The target was a winged helix-turn-helix domain-containing protein from Desulfosarcina.

Target sequence: MQSEPDKKIALKQLRQERRQSIKKATAAMKAQRKTIKAIEASLSNGAATVPEIAVRAGIPTDEALWFIATMKKYGQVVEEGKDGGYYRYTSIHAEAEDKKTGDRP

Starting nanobody, numbered sequentially along its chain: QVQLVESGGGLVQAGGSLRLSCAASGSIFNVVGAGWYRQAPGKERELVAAIIGDDETYYADSVKGRFTISRDNAKNTVYLQMNSLKPEDTAVYYCNFLEVDLRYGFPLPIHYWGKGTPVTVSS

Backbone model:
């Protein structure tokens, strides 16, 4: 049967678990943003396939594949046709506008 | 609590076929990709096949033309049809699902892994 001291211990454990969960999510977000930036930079000069993106961004091809899958789902990249057996991807994110094209409307 | 349930592995003679299945159980709603990895004894784990969205597929060179990945979105299940099997295909095969978690205000990738299903191809 749970007493008042047992509830106090349970609450402390819950707060520690929340802090660890938030810390994990923050670290994952930071690593993810770094990888996303590398992928976007790899696309700044034109569309590329996943293997090309992996080489340009300096990451394993399977990692690039999973990031592209995520970025495609959330509208950060789009397909721009095929090259052999692979789709070519281009970025539609604000980073493309930051390329300082002279014809921005 | 998401669990991946793999099936279809086993022992087969060279030239034979197997079909692996991997079904996700539990609450998984936003699957953006799935794939199969394998790890042979003494080797590093490698991506064998992947499917992004509904129909974009990737294959390791060693399996192109012999293996086919597919998925059933309604069942959250991914399949690997393995034809013309060779002794070199002997490995433990692991399925992987990629879900995106949005609870923190940004798309956080979550990878789920199966426990693995052994495939042995005898000569």

All structures and outcomes were computed predictions, with nothing measured in a lab.

## Variant 1: V32->I, Y58->F, F106->P

The combined V32->I, Y58->F and F106->P change was predicted to be neutral for binding. Binder I32 added target T70 to its contacts with A69 and K73, and binder F58 still lay against target L65 and Y86. In CDR3, proline gave up target M29, while binder Y104 lost target S21 and A25. Gains and losses may have offset each other. The starting nanobody remained the template, the best design so far and the base for further mutations.

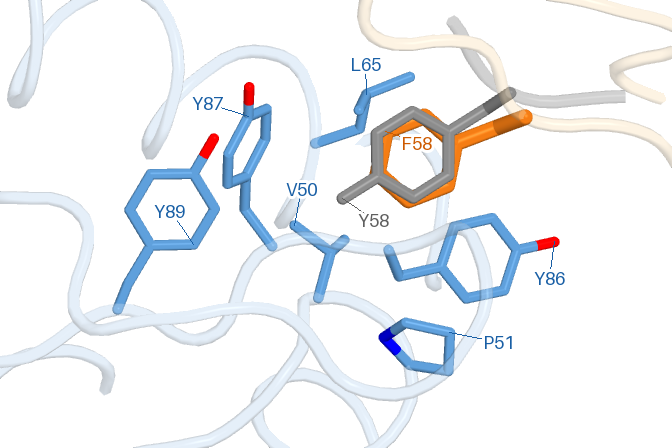
Y58->F is shown near target L65, Y86 and Y87, with the old side chain gray, the new one orange and target residues blue. Only one of the repeated predictions is pictured each time, with dashes for its possible hydrogen bonds; a bond that most other predictions lack is treated as absent in the text.

## Variant 2: V32->T, G33->S, P107->L

With V32->T, G33->S and P107->L, predicted binding weakened. In CDR1, S33 settled against target W66, but T32 lost valine's contact with target K73. In CDR3, L107 kept the backbone hydrogen bond to target Q32 but no longer met Y74. Either loss could have mattered, and no mutation was tested separately.

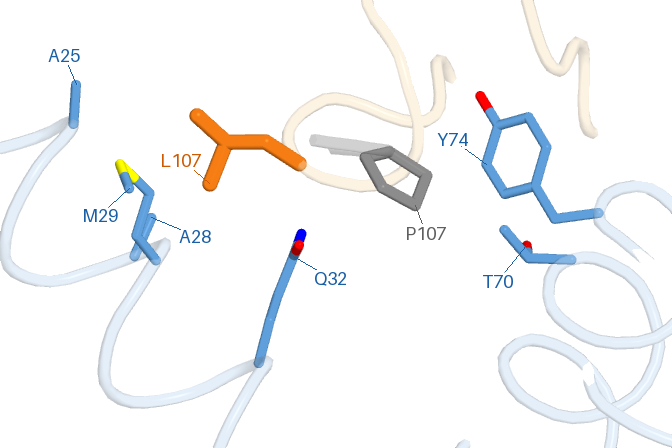
P107->L is shown with target M29, Q32, T70 and Y74.

## Variant 3: R103->F

Incorporating R103->F did not appreciably alter predicted affinity. Neither side chain at this CDR3 position held a lasting contact with the target. Binder Y104 again lost its hydrogen bond to target S21 and its packing on A25, suggesting that these were dispensable. The template was unchanged.

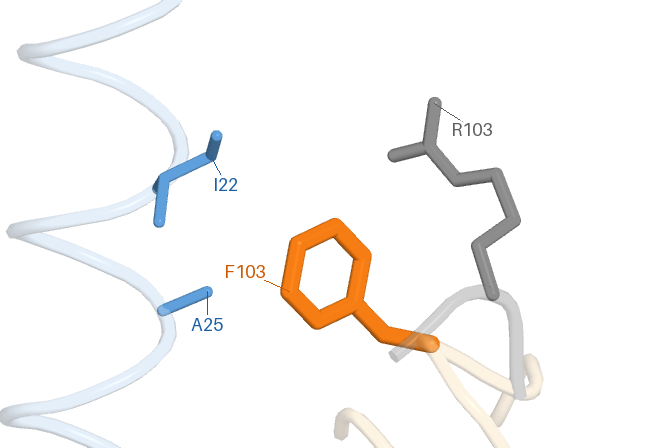
R103->F is shown near target I22 and A25.

## Variant 4: A34->V, D54->E, R103->F

In the modelled complex, A34->V, D54->E and R103->F together enhanced affinity. Binder F103 now rested on target A25, a small nonpolar helix residue suited to a flat ring. V34 in CDR1 only grazed target W66, as alanine had, and position 54 in CDR2 still had no steady partner.

Nearby, binder D55 gained a hydrogen bond to target Y87, and binder E56 bonded to that tyrosine's backbone and was no longer close to the like charge of target E79. Binder I52 also reached target W66. Since R103->F alone had been neutral, the benefit may have come from this CDR2 adjustment or from the combination. All three mutations entered the template.

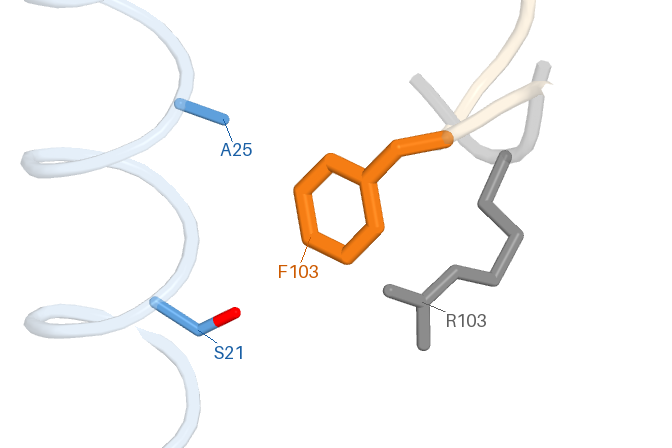
R103->F is shown near target S21 and A25.

## Variant 5: F106->P

For F106->P, the predicted change in binding was a decrease. The CDR3 phenylalanine had covered target M29 and Q32, whereas proline held on to neither. Proline is short and restricts the backbone, so lost packing or altered loop shape could explain the cost. It had been tolerated in variant 1, perhaps because the ring then met only target M29, or because the accompanying mutations compensated.

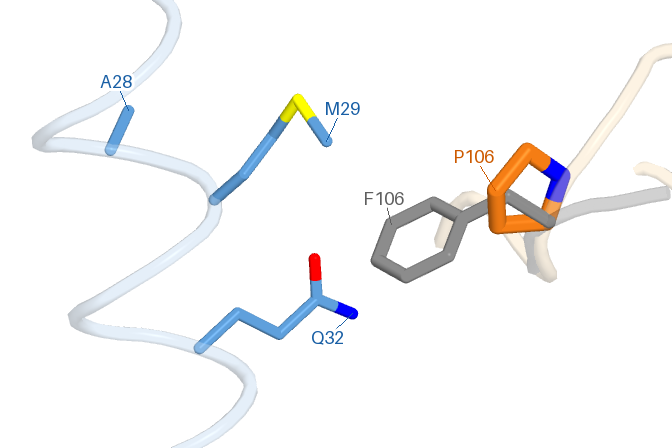
F106->P is shown with target A28, M29 and Q32.

## Variant 6: P109->Q

The P109->Q change was predicted to help binding. Proline in CDR3 had simply leaned on target Q32. Glutamine hydrogen-bonded to target T70 and the backbone of W66, and packed against F67 and T70. Neighboring binder L108 also picked up target A28 and M29. A longer side chain ending in an amide probably reached polar groups that proline could not, and the loop may have seated better. Q109 joined the template.

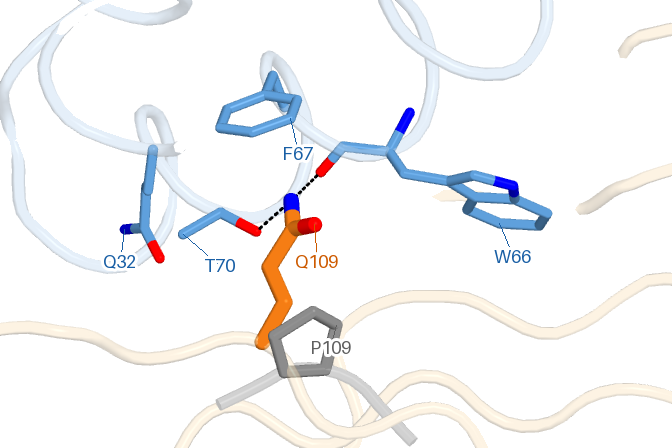
P109->Q is shown with target Q32, W66, F67 and T70.

## Variant 7: Y59->L

With Y59->L, predicted binding held steady. Tyrosine and leucine alike only brushed target Y86 from this CDR2 position, so there was apparently little to lose. The template kept Y59.

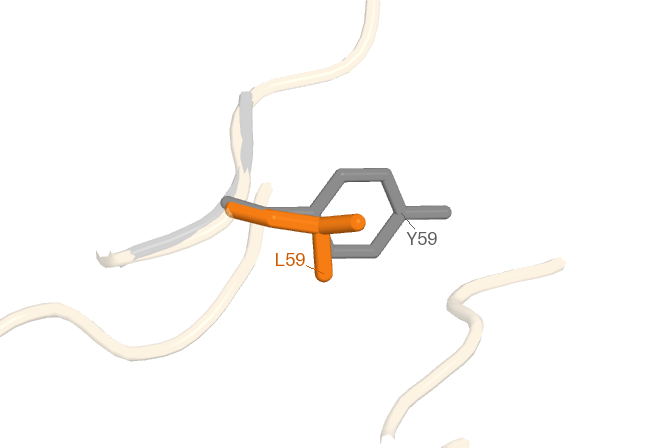
Y59->L is shown, with no target residue close enough to draw.

## Variant 8: Y59->S

Incorporating Y59->S left expected affinity about the same. Small, polar serine made the same glancing contact with target Y86, supporting the view that this side chain contributed little to the interface. It was not carried forward.

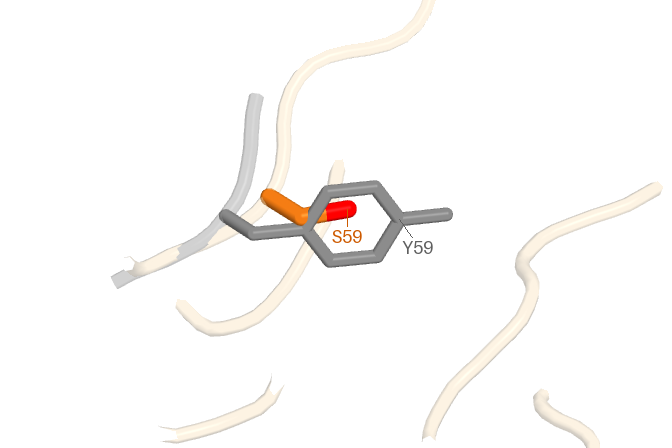
Y59->S is shown, with no target residue within drawing range.

## Variant 9: D55->R, Y58->L, F106->I

The variant carrying D55->R, Y58->L and F106->I was predicted to be affinity-reducing. In CDR2, R55 reversed the charge and lost the hydrogen bond to target Y87, while L58 kept target L65 and Y86 but lost T61. Binder F106 had spanned target M29, Q32, R33 and I36, of which isoleucine retained only M29. Binder L108 also left target A28 and M29. The smaller aliphatic residues seemed to cover less than the rings, though their effect could not be separated from that of R55.

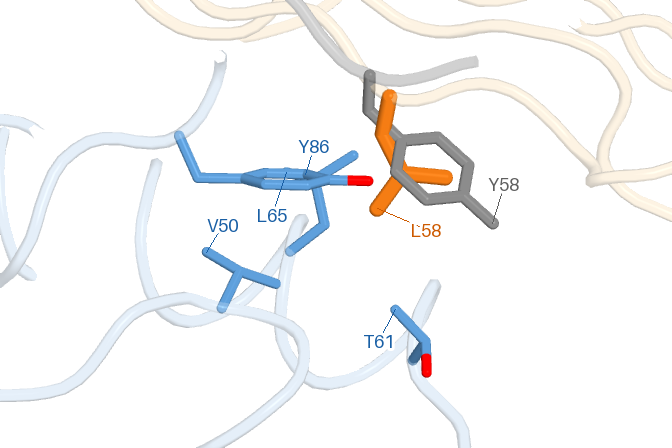
Y58->L is shown with target V50, T61, L65 and Y86.

## Variant 10: V31->T, G33->A, V100->I

For V31->T, G33->A and V100->I, the computed change in binding was an increase. In CDR1, the new methyl group of A33 packed on target W66, which glycine had scarcely reached, while position 31 still made no steady contact. Binder I100 met target T70 and Y74, as valine had. Framework L47 gained contact with target W66 as binder I52 lost it, and binder Q109 stopped packing on target T70.

Slightly larger nonpolar groups at positions 33 and 100 plausibly filled space better, but no single mutation could be credited. All three passed into the template.

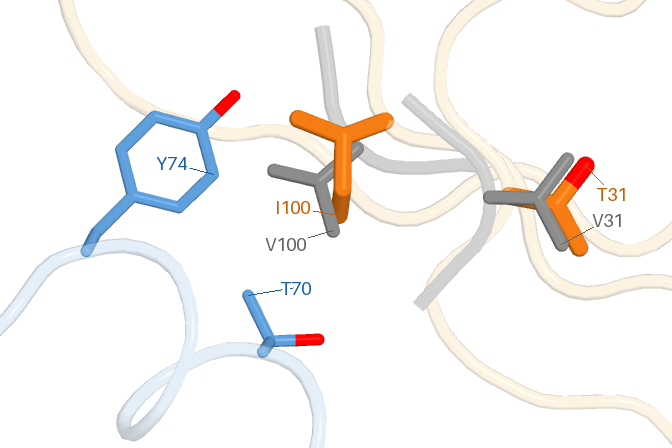
V100->I and V31->T are shown with target T70 and Y74.

## Variant 11: E56->M

The E56->M change was predicted to hurt binding. This CDR2 glutamate had packed on the target's strand residues Y87 and Y89, hydrogen-bonding to the backbone of Y87 and to Y89. Methionine preserved only the packing on Y87. Other contacts also lapsed, including the backbone bond from binder P107 to target Q32. The site appeared to need a good hydrogen-bond acceptor, which a nonpolar chain of similar length could not supply.

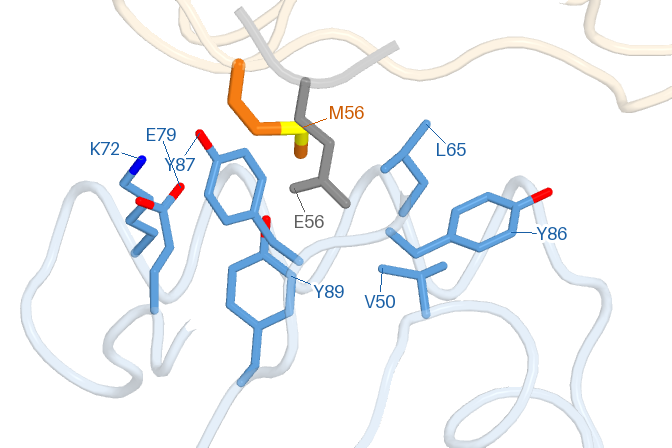
E56->M is shown with target K72, E79, Y87 and Y89.

## Variant 12: A33->L

With A33->L, modelled binding stayed level. Leucine extended from CDR1 to target L65 and A69 as well as W66, but binder Y37, L47 and A50 all lost their packing on that tryptophan. Binder E56 gained a salt bridge to target K72 while approaching the like-charged E79. The extra bulk seemed to trade some contacts for others, and the template kept A33.

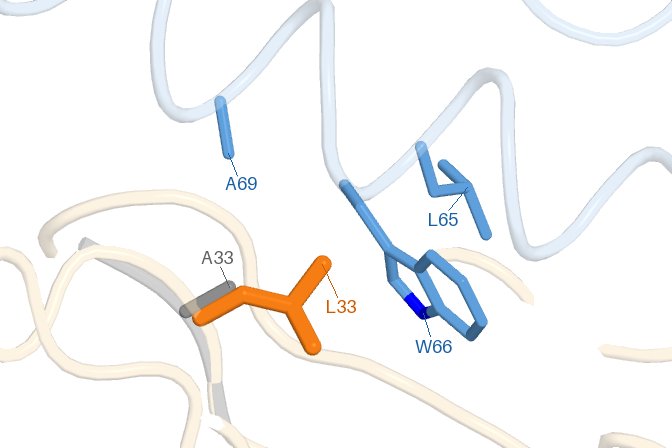
A33->L is shown with target L65, W66 and A69.

## Variant 13: G53->L, I100->V, F103->I

Incorporating G53->L, I100->V and F103->I reduced predicted affinity. L53 in CDR2 gained packing on target K72 and K73, and binder V100 kept target T70 and Y74. However, binder I103 lost the ring's hold on target A25 and T26 and merely skimmed M29. Binder E56 also lost its bond to the backbone of target Y87 and sat near E79. These changes may have outweighed the new packing, though the cause was not isolated.

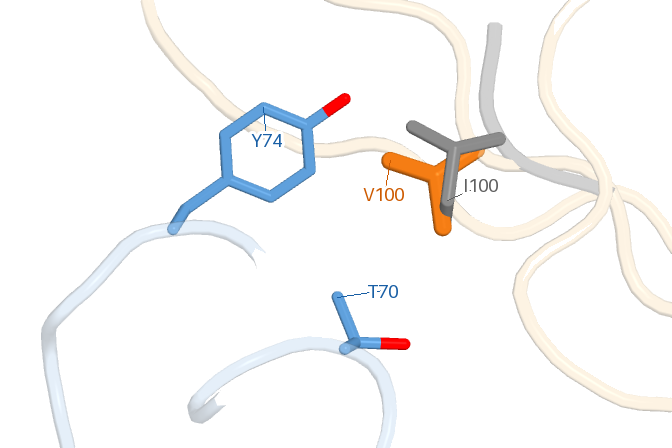
I100->V is shown with target T70 and Y74.

## Variant 14: T57->N

For the modelled complex, T57->N was an affinity-neutral change. Both small polar residues made only marginal contact from CDR2 with target G85 and Y86, and nothing shifted elsewhere. The template retained T57.

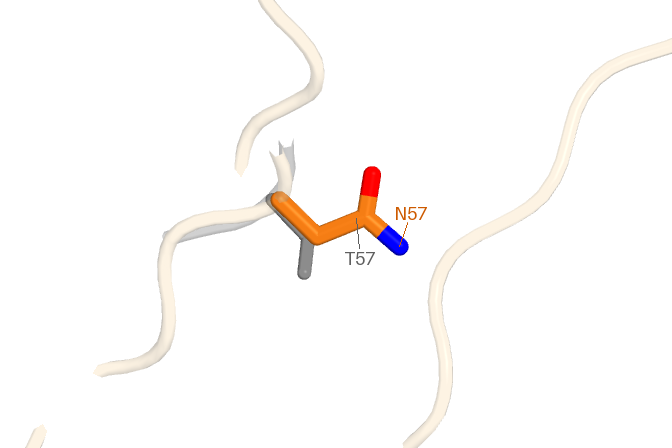
T57->N is shown, with no target residue near enough to appear.

## Variant 15: F103->R, F106->P, Q109->R

The predicted effect of F103->R, F106->P and Q109->R, all in CDR3, was a decrease in binding. Binder R103 lost target A25 and T26, and binder P106 kept only target M29. Binder R109 retained the backbone bond to target Q32 and lay against F67 and T70, but lacked glutamine's hydrogen bonds to W66 and T70. The result agreed with the single mutations at positions 106 and 109, without revealing each one's share.

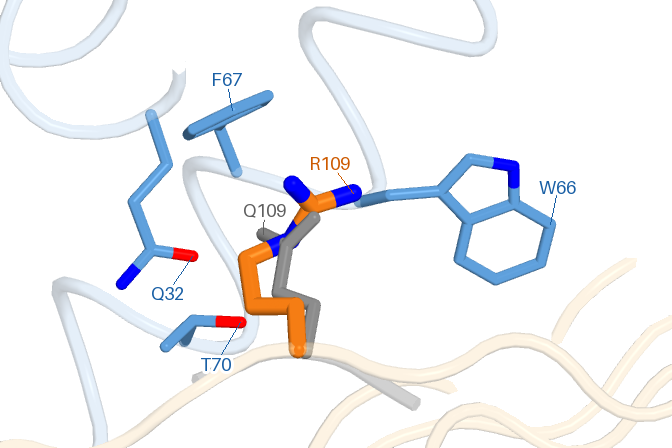
Q109->R is shown with target Q32, W66, F67 and T70.

## Variant 16: D55->Y, Y58->S, I100->G

The combined D55->Y, Y58->S and I100->G change was predicted to hurt binding severely. Binder Y55 lost the hydrogen bond to target Y87. Binder S58 hardly reached target L65, where tyrosine had covered T61, L65 and Y86. Binder G100 formed a backbone hydrogen bond to target Y74 but had no side chain to pack on T70 and Y74, and binder P107 lost target Q32 and T70. Stripping contacts from CDR2 and CDR3 at once probably explained the size of the drop.

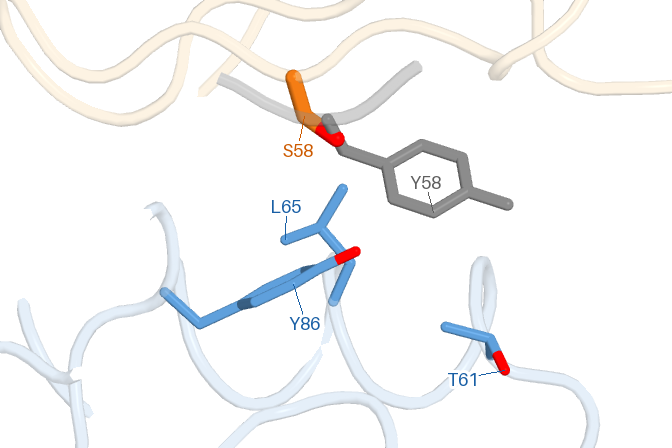
Y58->S is shown with target T61, L65 and Y86.

## The resulting design and the target's preferences

Variant 10 was the best design overall, with a confidently modelled interface and far better predicted binding than the start. It carried V31->T, G33->A, A34->V, D54->E, V100->I, R103->F and P109->Q.

Final sequence: QVQLVESGGGLVQAGGSLRLSCAASGSIFNTVAVGWYRQAPGKERELVAAIIGEDETYYADSVKGRFTISRDNAKNTVYLQMNSLKPEDTAVYYCNFLEIDLFYGFPLQIHYWGKGTPVTVSS

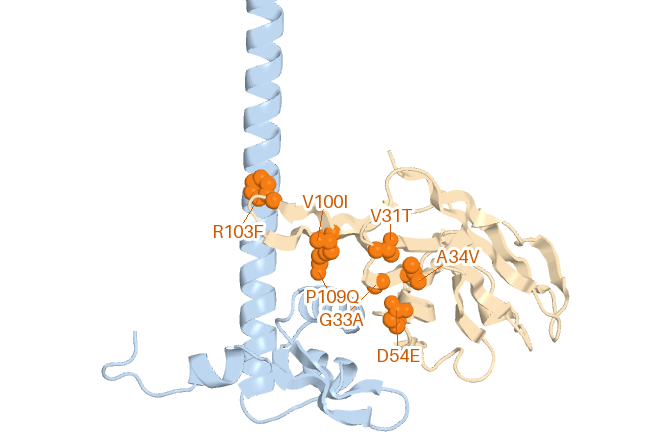
The final complex is shown with the target pale blue, the binder pale orange and the mutated side chains as orange spheres.

The predictions favored a close, largely nonpolar fit around target W66, supplied by binder A33, Y37, L47, A50, L98 and H111, with Y37 also hydrogen-bonding to target D62 and W66. Of these, only position 33 was varied, and leucine there offered no advantage over alanine. Farther along that helix, binder V32 covered target A69 and K73, while binder I100 and P107 covered target T70 and Y74.

Against the target helix from A25 to I36, the favored design placed aromatic rings at binder positions 103 and 106, with firmer evidence for F106. Polar side chains were favored where they had partners: binder Q109 for target T70 and the W66 backbone, and binder D55 and E56 for the target strand bearing Y87 and Y89. Single mutations supported Q109 and E56. An aromatic residue at binder position 58 appeared to suit target L65 and Y86, although it was only tested in combinations.

The predictions argued against proline at binder positions 106 and 109 and against methionine at 56. Less directly, they discouraged replacing D55 or shrinking positions 58 and 100. The mutations tried at the peripheral positions 57 and 59 made little difference to predicted binding.